Engineer: The target is a metal-dependent transcriptional regulator from a Thermoprotei archaeon, possibly just one domain of it.

Target sequence: MPNSYISIIMGICTKQKYVHMHRKNSALPRTLTPKLENYLKAIYFIQRREGKATVKKIALALGVKVPSASEAVKRLMRAGMIRHENYGEVSLTEKGMKVVKELEERYRSILSFLNEVLGIDQDLAAKESCILEHLISKETALRMASLTRKLKEKRALKSCS

Starting minibinder sequence: DDDFFDRLLDDIKDSPFLRRFFRRLYDAYRSGMNGPEFILFFLRLLENDDDFFDFFDDDDDLERLFDYFQSFYHYYYGNQ

Predicted structure:
Amino acid sequence: MPNSYISIIMGICTKQKYVHMHRKNSALPRTLTPKLENYLKAIYFIQRREGKATVKKIALALGVKVPSASEAVKRLMRAGMIRHENYGEVSLTEKGMKVVKELEERYRSILSFLNEVLGIDQDLAAKESCILEHLISKETALRMASLTRKLKEKRALKSCS
Amino acid sequence: DDDFFDRLLDDIKDSPFLRRFFRRLYDAYRSGMNGPEFILFFLRLLENDDDFFDFFDDDDDLERLFDYFQSFYHYYYGNQ
Repeated sequence: MPNSYISIIMGICTKQKYVHMHRKNSALPRTLTPKLENYLKAIYFIQRREGKATVKKIALALGVKVPSASEAVKRLMRAGMIRHENYGEVSLTEKGMKVVKELEERYRSILSFLNEVLGIDQDLAAKESCILEHLISKETALRMASLTRKLKEKRALKSCS
Repeated sequence: DDDFFDRLLDDIKDSPFLRRFFRRLYDAYRSGMNGPEFILFFLRLLENDDDFFDFFDDDDDLERLFDYFQSFYHYYYGNQ
């Protein structure tokens, strides 16, 4: 598992402030806060790595206290994002998995734009994309992906000339 | 007394859009935004103004915008 992804999940995203900004009206309202979205990603990571997620493992992975993780887990269950398993374990529902996959797509689009179009150093671009995936609309992330592809193709043609 | 920004404004004097855009970026820098806050501010400017994406449908116009942004960011937020 990439070290940058683990660093993002284990604390940087959940403890970093983000700028409150108005979103364009073209995006649907989010059902989860950025903080809860990070808990959902942590559960996804733990499941892939270890096969089962518990409140204790989630708290450890995110660097938070167990009562905070327990509250977040209860909220994610009420939102239908995770379900209870045997022995205090939780897992993602199909709805929860869809949210995580959409966040990963936005992350990749933002990262490529920051690094390849704006020339921002890879490590900083990864750190900022971790924050921005929660704040940037799907429409804007798709525009970023399109611009990145367009400019990479243009730069590749200039190199061949 | 900011020679870099004055030169940038001269370089883009032909474009009221670019001059207004980079003035807003300069004001954000002067307000004390750190690098991550500044990047978020830039992206929110792009998101809130669809006309910037539509105005820059020409690849050369987009490269000009991003080249000047890269120079601006490097100068004020680079590892100096």

Analyst: All structures here are computed, and every effect on binding comes from a calculated interface score rather than an experiment.

Engineer: What does D50->N do in the binder?

Analyst: Predicted binding is about the same. Position 50 lies in a loop, and neither aspartate nor asparagine keeps a steady contact with the target, so the charge seems to matter little. Some contacts rearrange elsewhere, to no net benefit, and the starting design remains the running best.

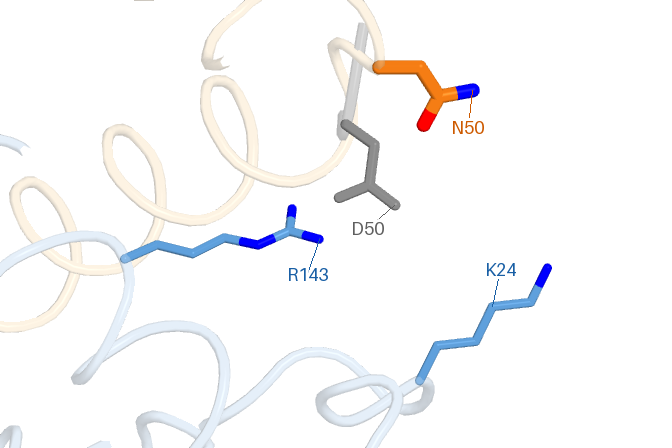
D50->N with target K24 and R143; in close-ups the old side chain is gray, the new one orange and target residues blue. Here and below, any dashes link polar atoms that lie close in one sampled model; the text goes by what most predictions agree on, which may be fewer bonds.

Engineer: And L40->F, in helix 3?

Analyst: The score is essentially unchanged. Leucine packs against target L132 and L135, and phenylalanine keeps both while also reaching M21. This hydrophobic patch appears to accept either side chain without rewarding the extra bulk, so L40 stays.

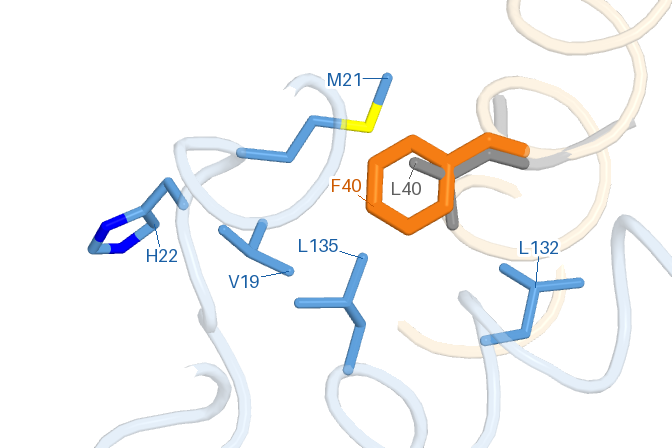
L40->F with target V19, M21, H22, L132 and L135.

Engineer: What about Q70->G, in helix 5?

Analyst: Predicted binding is far stronger, and this variant becomes the running best. Glutamine rests against target L118, which glycine only grazes. The pose shifts: binder P36 gains target I131, and binder I39 trades I120 for L114 and L132, while binder L62 loses its packing on L147.

Glycine usually destabilizes a helix, but removing the side chain may let this one settle better against the target. That is an inference, since several of the same contact changes accompany D50->N without helping.

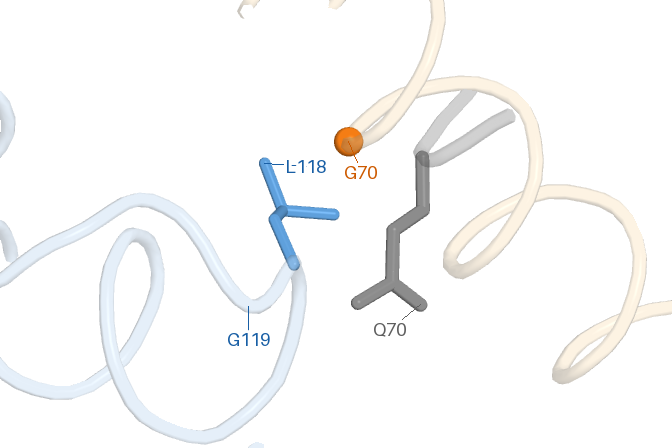
Q70->G with target L118 and G119.

Engineer: With G70 in place, how does I39->D fare?

Analyst: By the model, it is much less likely to bind. In helix 3, isoleucine packs against target L114, E128 and L132. Aspartate yields no reliable pose, so its contacts cannot be described. Burying a negative charge between leucines and beside a glutamate would plausibly be costly.

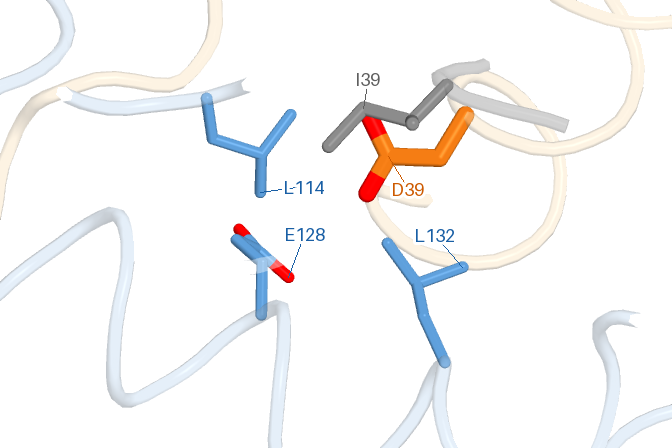
I39->D, with the variant laid onto the earlier design's pose, beside target L114, E128 and L132.

Engineer: What happens with E47->D?

Analyst: It is level with the running best by the score. The glutamate, in helix 3, hydrogen bonds to target T140, whereas the shorter aspartate only brushes T140 and R143. Binder Q80 also loses a backbone hydrogen bond to target K127. Neither bond seems to contribute much, and the substitution is not kept.

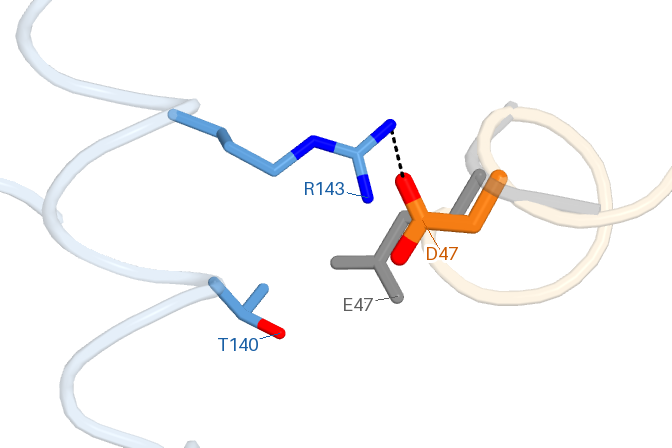
E47->D with target T140 and R143.

Engineer: How about P36->L, also in helix 3?

Analyst: Predicted binding is much weaker. Proline sits against target E128 and I131, and leucine keeps those while adding M21 and L132. Other binder residues lose their packing, however: I39 on target L132, Y73 on E128 and H74 on D121. The larger side chain may wedge its neighbours away, so touching more of the target need not mean fitting better.

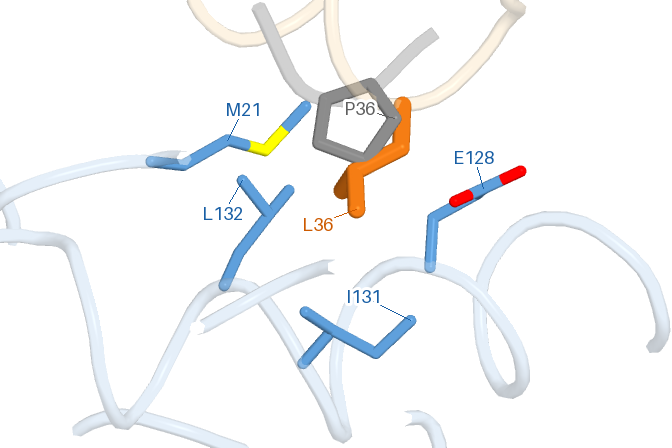
P36->L with target M21, E128, I131 and L132.

Engineer: What does the model make of I39->L?

Analyst: The variant is inferior by the score. Leucine meets the same target residues as isoleucine, L114, E128 and L132, but binder L40 loses target I136, Y73 loses its packing on E128, and H74 its packing on D121. Taken with the aspartate result, this suggests that the site needs both hydrophobicity and a particular shape, with isoleucine's branch near the backbone fitting best.

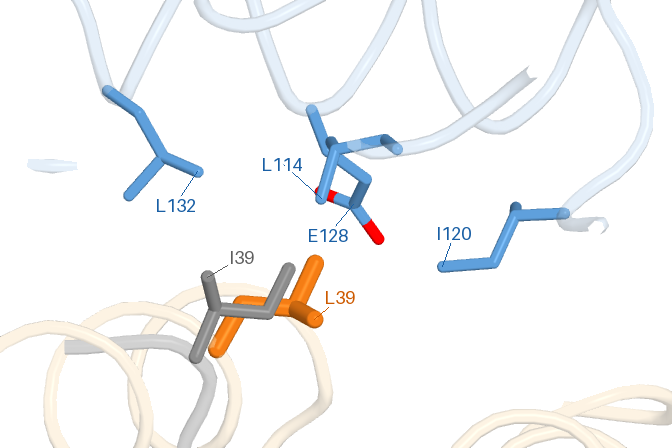
I39->L with target L114, I120, E128 and L132.

Engineer: And the charge reversal E63->K, in helix 5?

Analyst: Predicted binding is weaker. Glutamate lies against target L151, while lysine loses that contact and only skims R155. Binder H74 and Q80 lose contacts too. This stretch of the target carries K154, R155 and K158, so another positive charge is probably unwelcome.

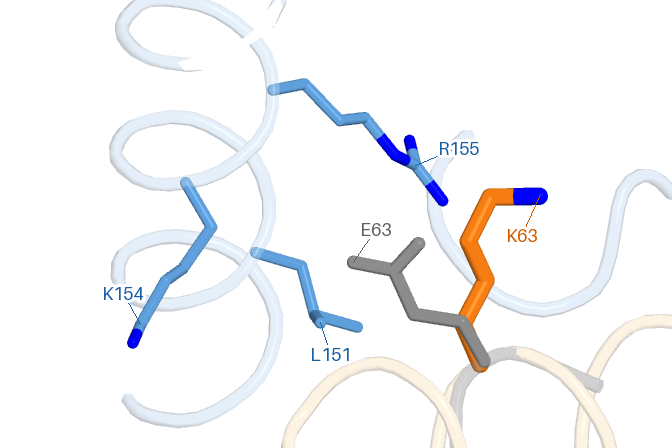
E63->K with target L151, K154 and R155.

Engineer: What comes of Y73->E?

Analyst: The model finds it far less likely to bind. From helix 5, tyrosine packs against target I120, L124 and E128 and hydrogen bonds to E128. With glutamate, no dependable pose emerges. It likely fails to cover the hydrophobic residues as the ring does, and it would replace a hydrogen bond donor with a charge that repels E128.

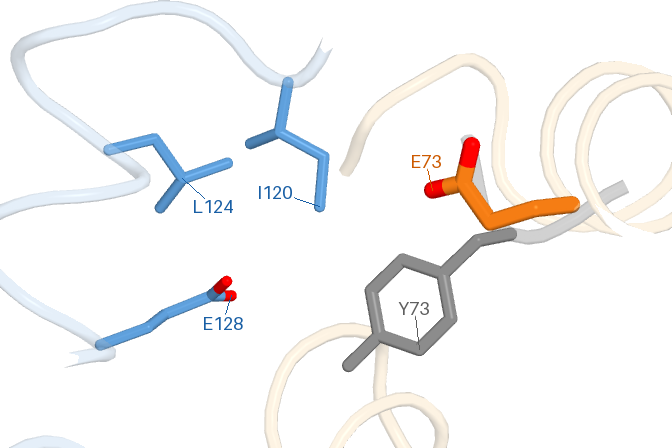
Y73->E with target I120, L124 and E128.

Engineer: Does L62->V change anything?

Analyst: Predicted binding hardly moves. This helix 5 leucine has only a glancing contact with target L147, and valine has no steady one. Binder F66 loses L147, while small gains appear elsewhere, including a salt bridge from binder E63 to target R155. Position 62 looks peripheral, and the running best still carries Q70->G alone.

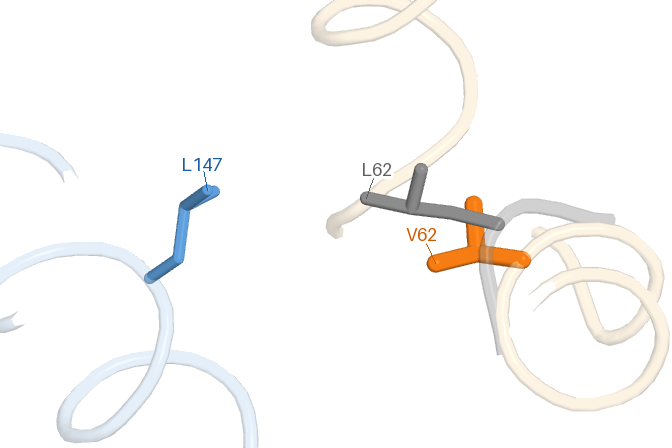
L62->V with target L147.

Engineer: What about F66->L, a turn further along?

Analyst: It is far inferior by the score. Phenylalanine spans a hydrophobic surface made of target F113, V117, L118, L147 and L151, of which leucine reaches only V117 and L118. Binder I39 and H74 also lose some packing. Leucine is hydrophobic too, but apparently too small to bridge the two target helices.

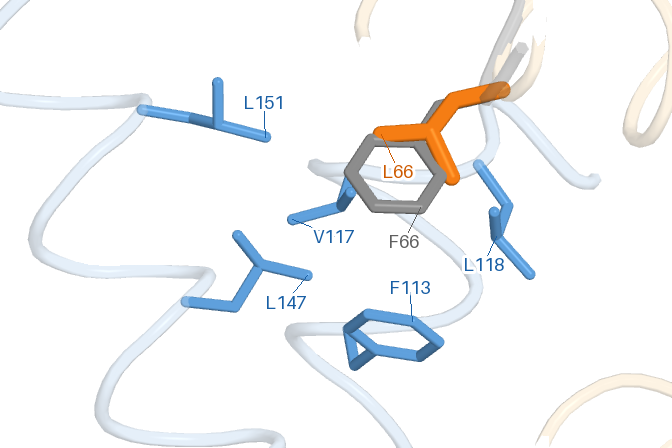
F66->L with target F113, V117, L118, L147 and L151.

Engineer: How does N34->T do?

Analyst: By the model, it is about as likely to bind as the running best. In this binder loop, asparagine grazes target V19 and threonine grazes M21, so neither seems to offer much. The salt bridge between binder E63 and target R155 appears again with no overall gain, and N34 stays.

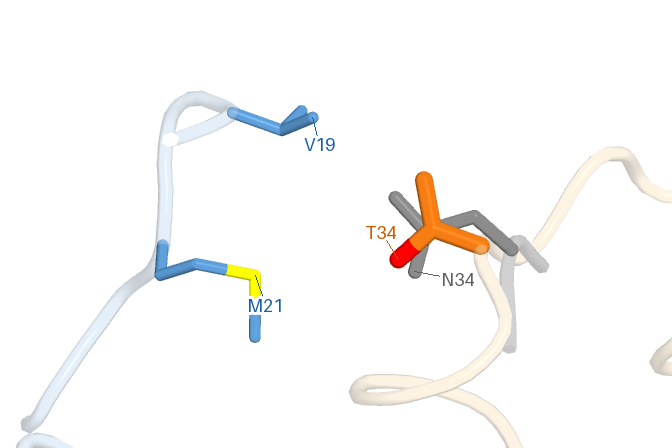
N34->T with target V19 and M21.

Engineer: And E37->L, in helix 3?

Analyst: Predicted binding weakens. Glutamate packs against target M21, whereas leucine loses it and makes only faint contact with H22. A hydrophobic side chain might seem a natural partner for methionine, but here it finds little to lie against. The lost contact may account for the decline, though the evidence is thin.

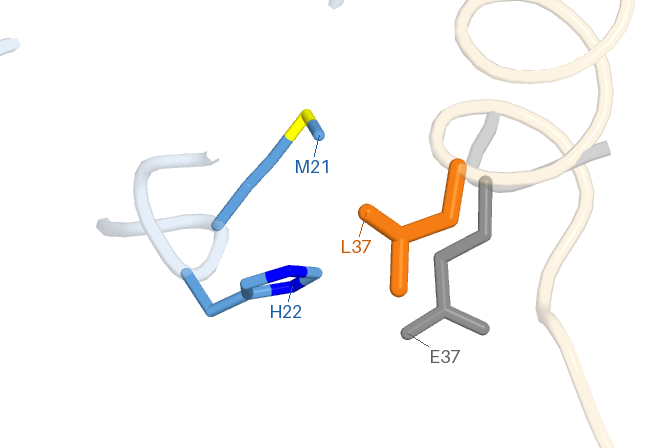
E37->L with target M21 and H22.

Engineer: What does H74->N do, in helix 5?

Analyst: It is superior by the score and joins Q70->G in the running best. Histidine packs against target I120 and D121 and hydrogen bonds to the backbone of D121. Asparagine keeps all that and adds a hydrogen bond to the backbone of G119. Its compact amide can both donate and accept, which probably suits the exposed backbone of this target loop. The gain comes despite binder Q80 losing its backbone bond to target K127.

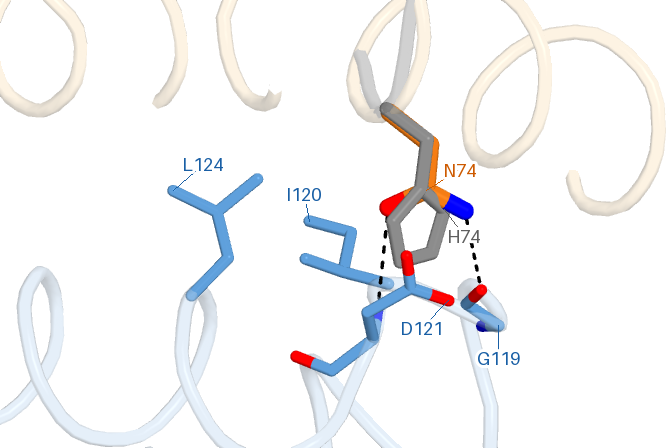
H74->N, with the old binder laid onto the new pose, beside target G119, I120, D121 and L124.

Engineer: On that background, what about F69->R?

Analyst: Predicted binding is far weaker. Phenylalanine, in helix 5, packs against target L118, and the arginine variant has no trustworthy pose. A charged group is presumably a poor cover for that leucine. The ring may also support the binder's own fold, which the target contacts cannot tell us.

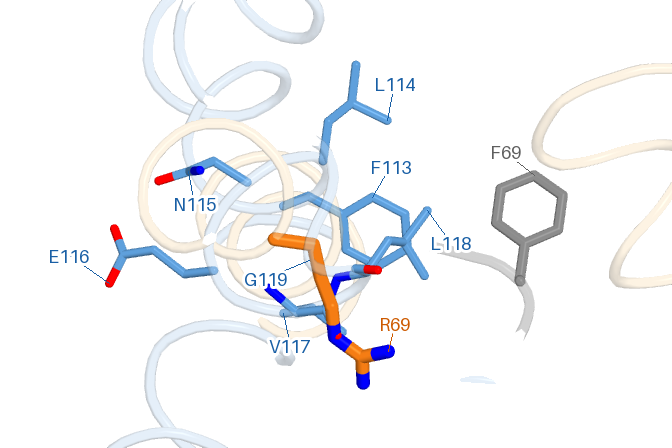
F69->R, with the variant laid onto the earlier design's pose, beside target F113 through G119.

Engineer: And E47->F?

Analyst: This variant is more likely to bind, by the model, and becomes the running best. In the preceding design, the glutamate packs against target C13 and no longer bonds to T140. Phenylalanine instead lies against T140, R143, M144 and L147, with a backbone hydrogen bond to R143. The pose shifts, bringing binder E37 onto target M21 and binder L43 onto I136. The ring seems to fill a largely nonpolar patch that neither glutamate nor aspartate exploits.

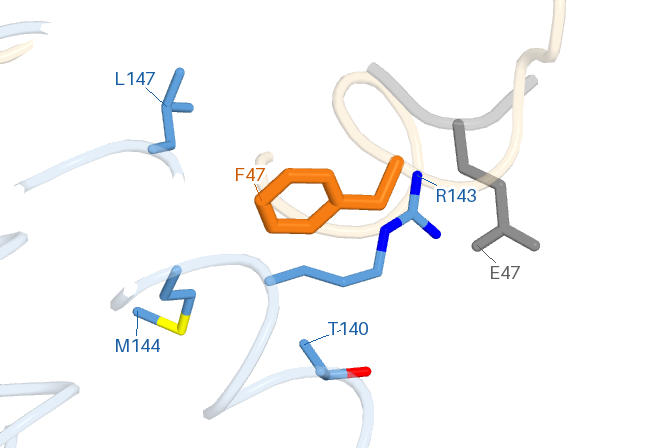
E47->F, with the old binder laid onto the new pose, beside target T140, R143, M144 and L147.

Engineer: Which design is best overall?

Analyst: The one carrying E47->F + Q70->G + H74->N. Its predicted binding is far stronger than the starting design's, and the model is confident in its interface.

Final sequence: DDDFFDRLLDDIKDSPFLRRFFRRLYDAYRSGMNGPEFILFFLRLLFNDDDFFDFFDDDDDLERLFDYFGSFYNYYYGNQ

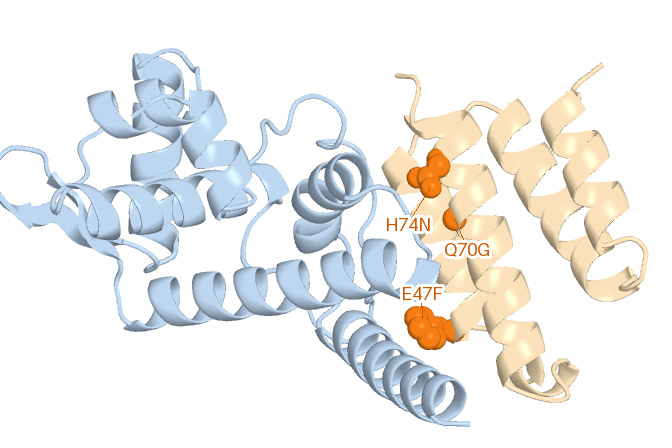
The whole final complex, with the target pale blue, the binder pale orange and the side chains that differ from the start as orange spheres.

Engineer: So what does this target want from a binder?

Analyst: The predictions favor a closely fitted hydrophobic face on helices 3 and 5. In helix 3, that means compact P36 against target E128 and I131, isoleucine at 39 against L114 and L132, leucine or phenylalanine at 40, and an aromatic ring at 47 against M144 and L147. In helix 5, they favor F66 spanning target V117, L118, L147 and L151, F69 against L118, glycine rather than glutamine at 70, and Y73 covering I120 and L124 while bonding to E128.

Around that core, they favor asparagine at 74 for the target backbone at G119 and D121, and glutamate at 37 beside M21. Binder D59, D60 and E63 form salt bridges with target K154, K158 and R155, respectively, though only position 63 is tested. Positions 34, 50 and 62 tolerate the modest changes tried.

The predictions argue against charges at 39, 69 or 73, a positive residue at 63, extra bulk at 36 and a smaller side chain at 66. They also disfavor leucine at 37 or 39, so hydrophobicity alone is not enough: the shape has to suit the site.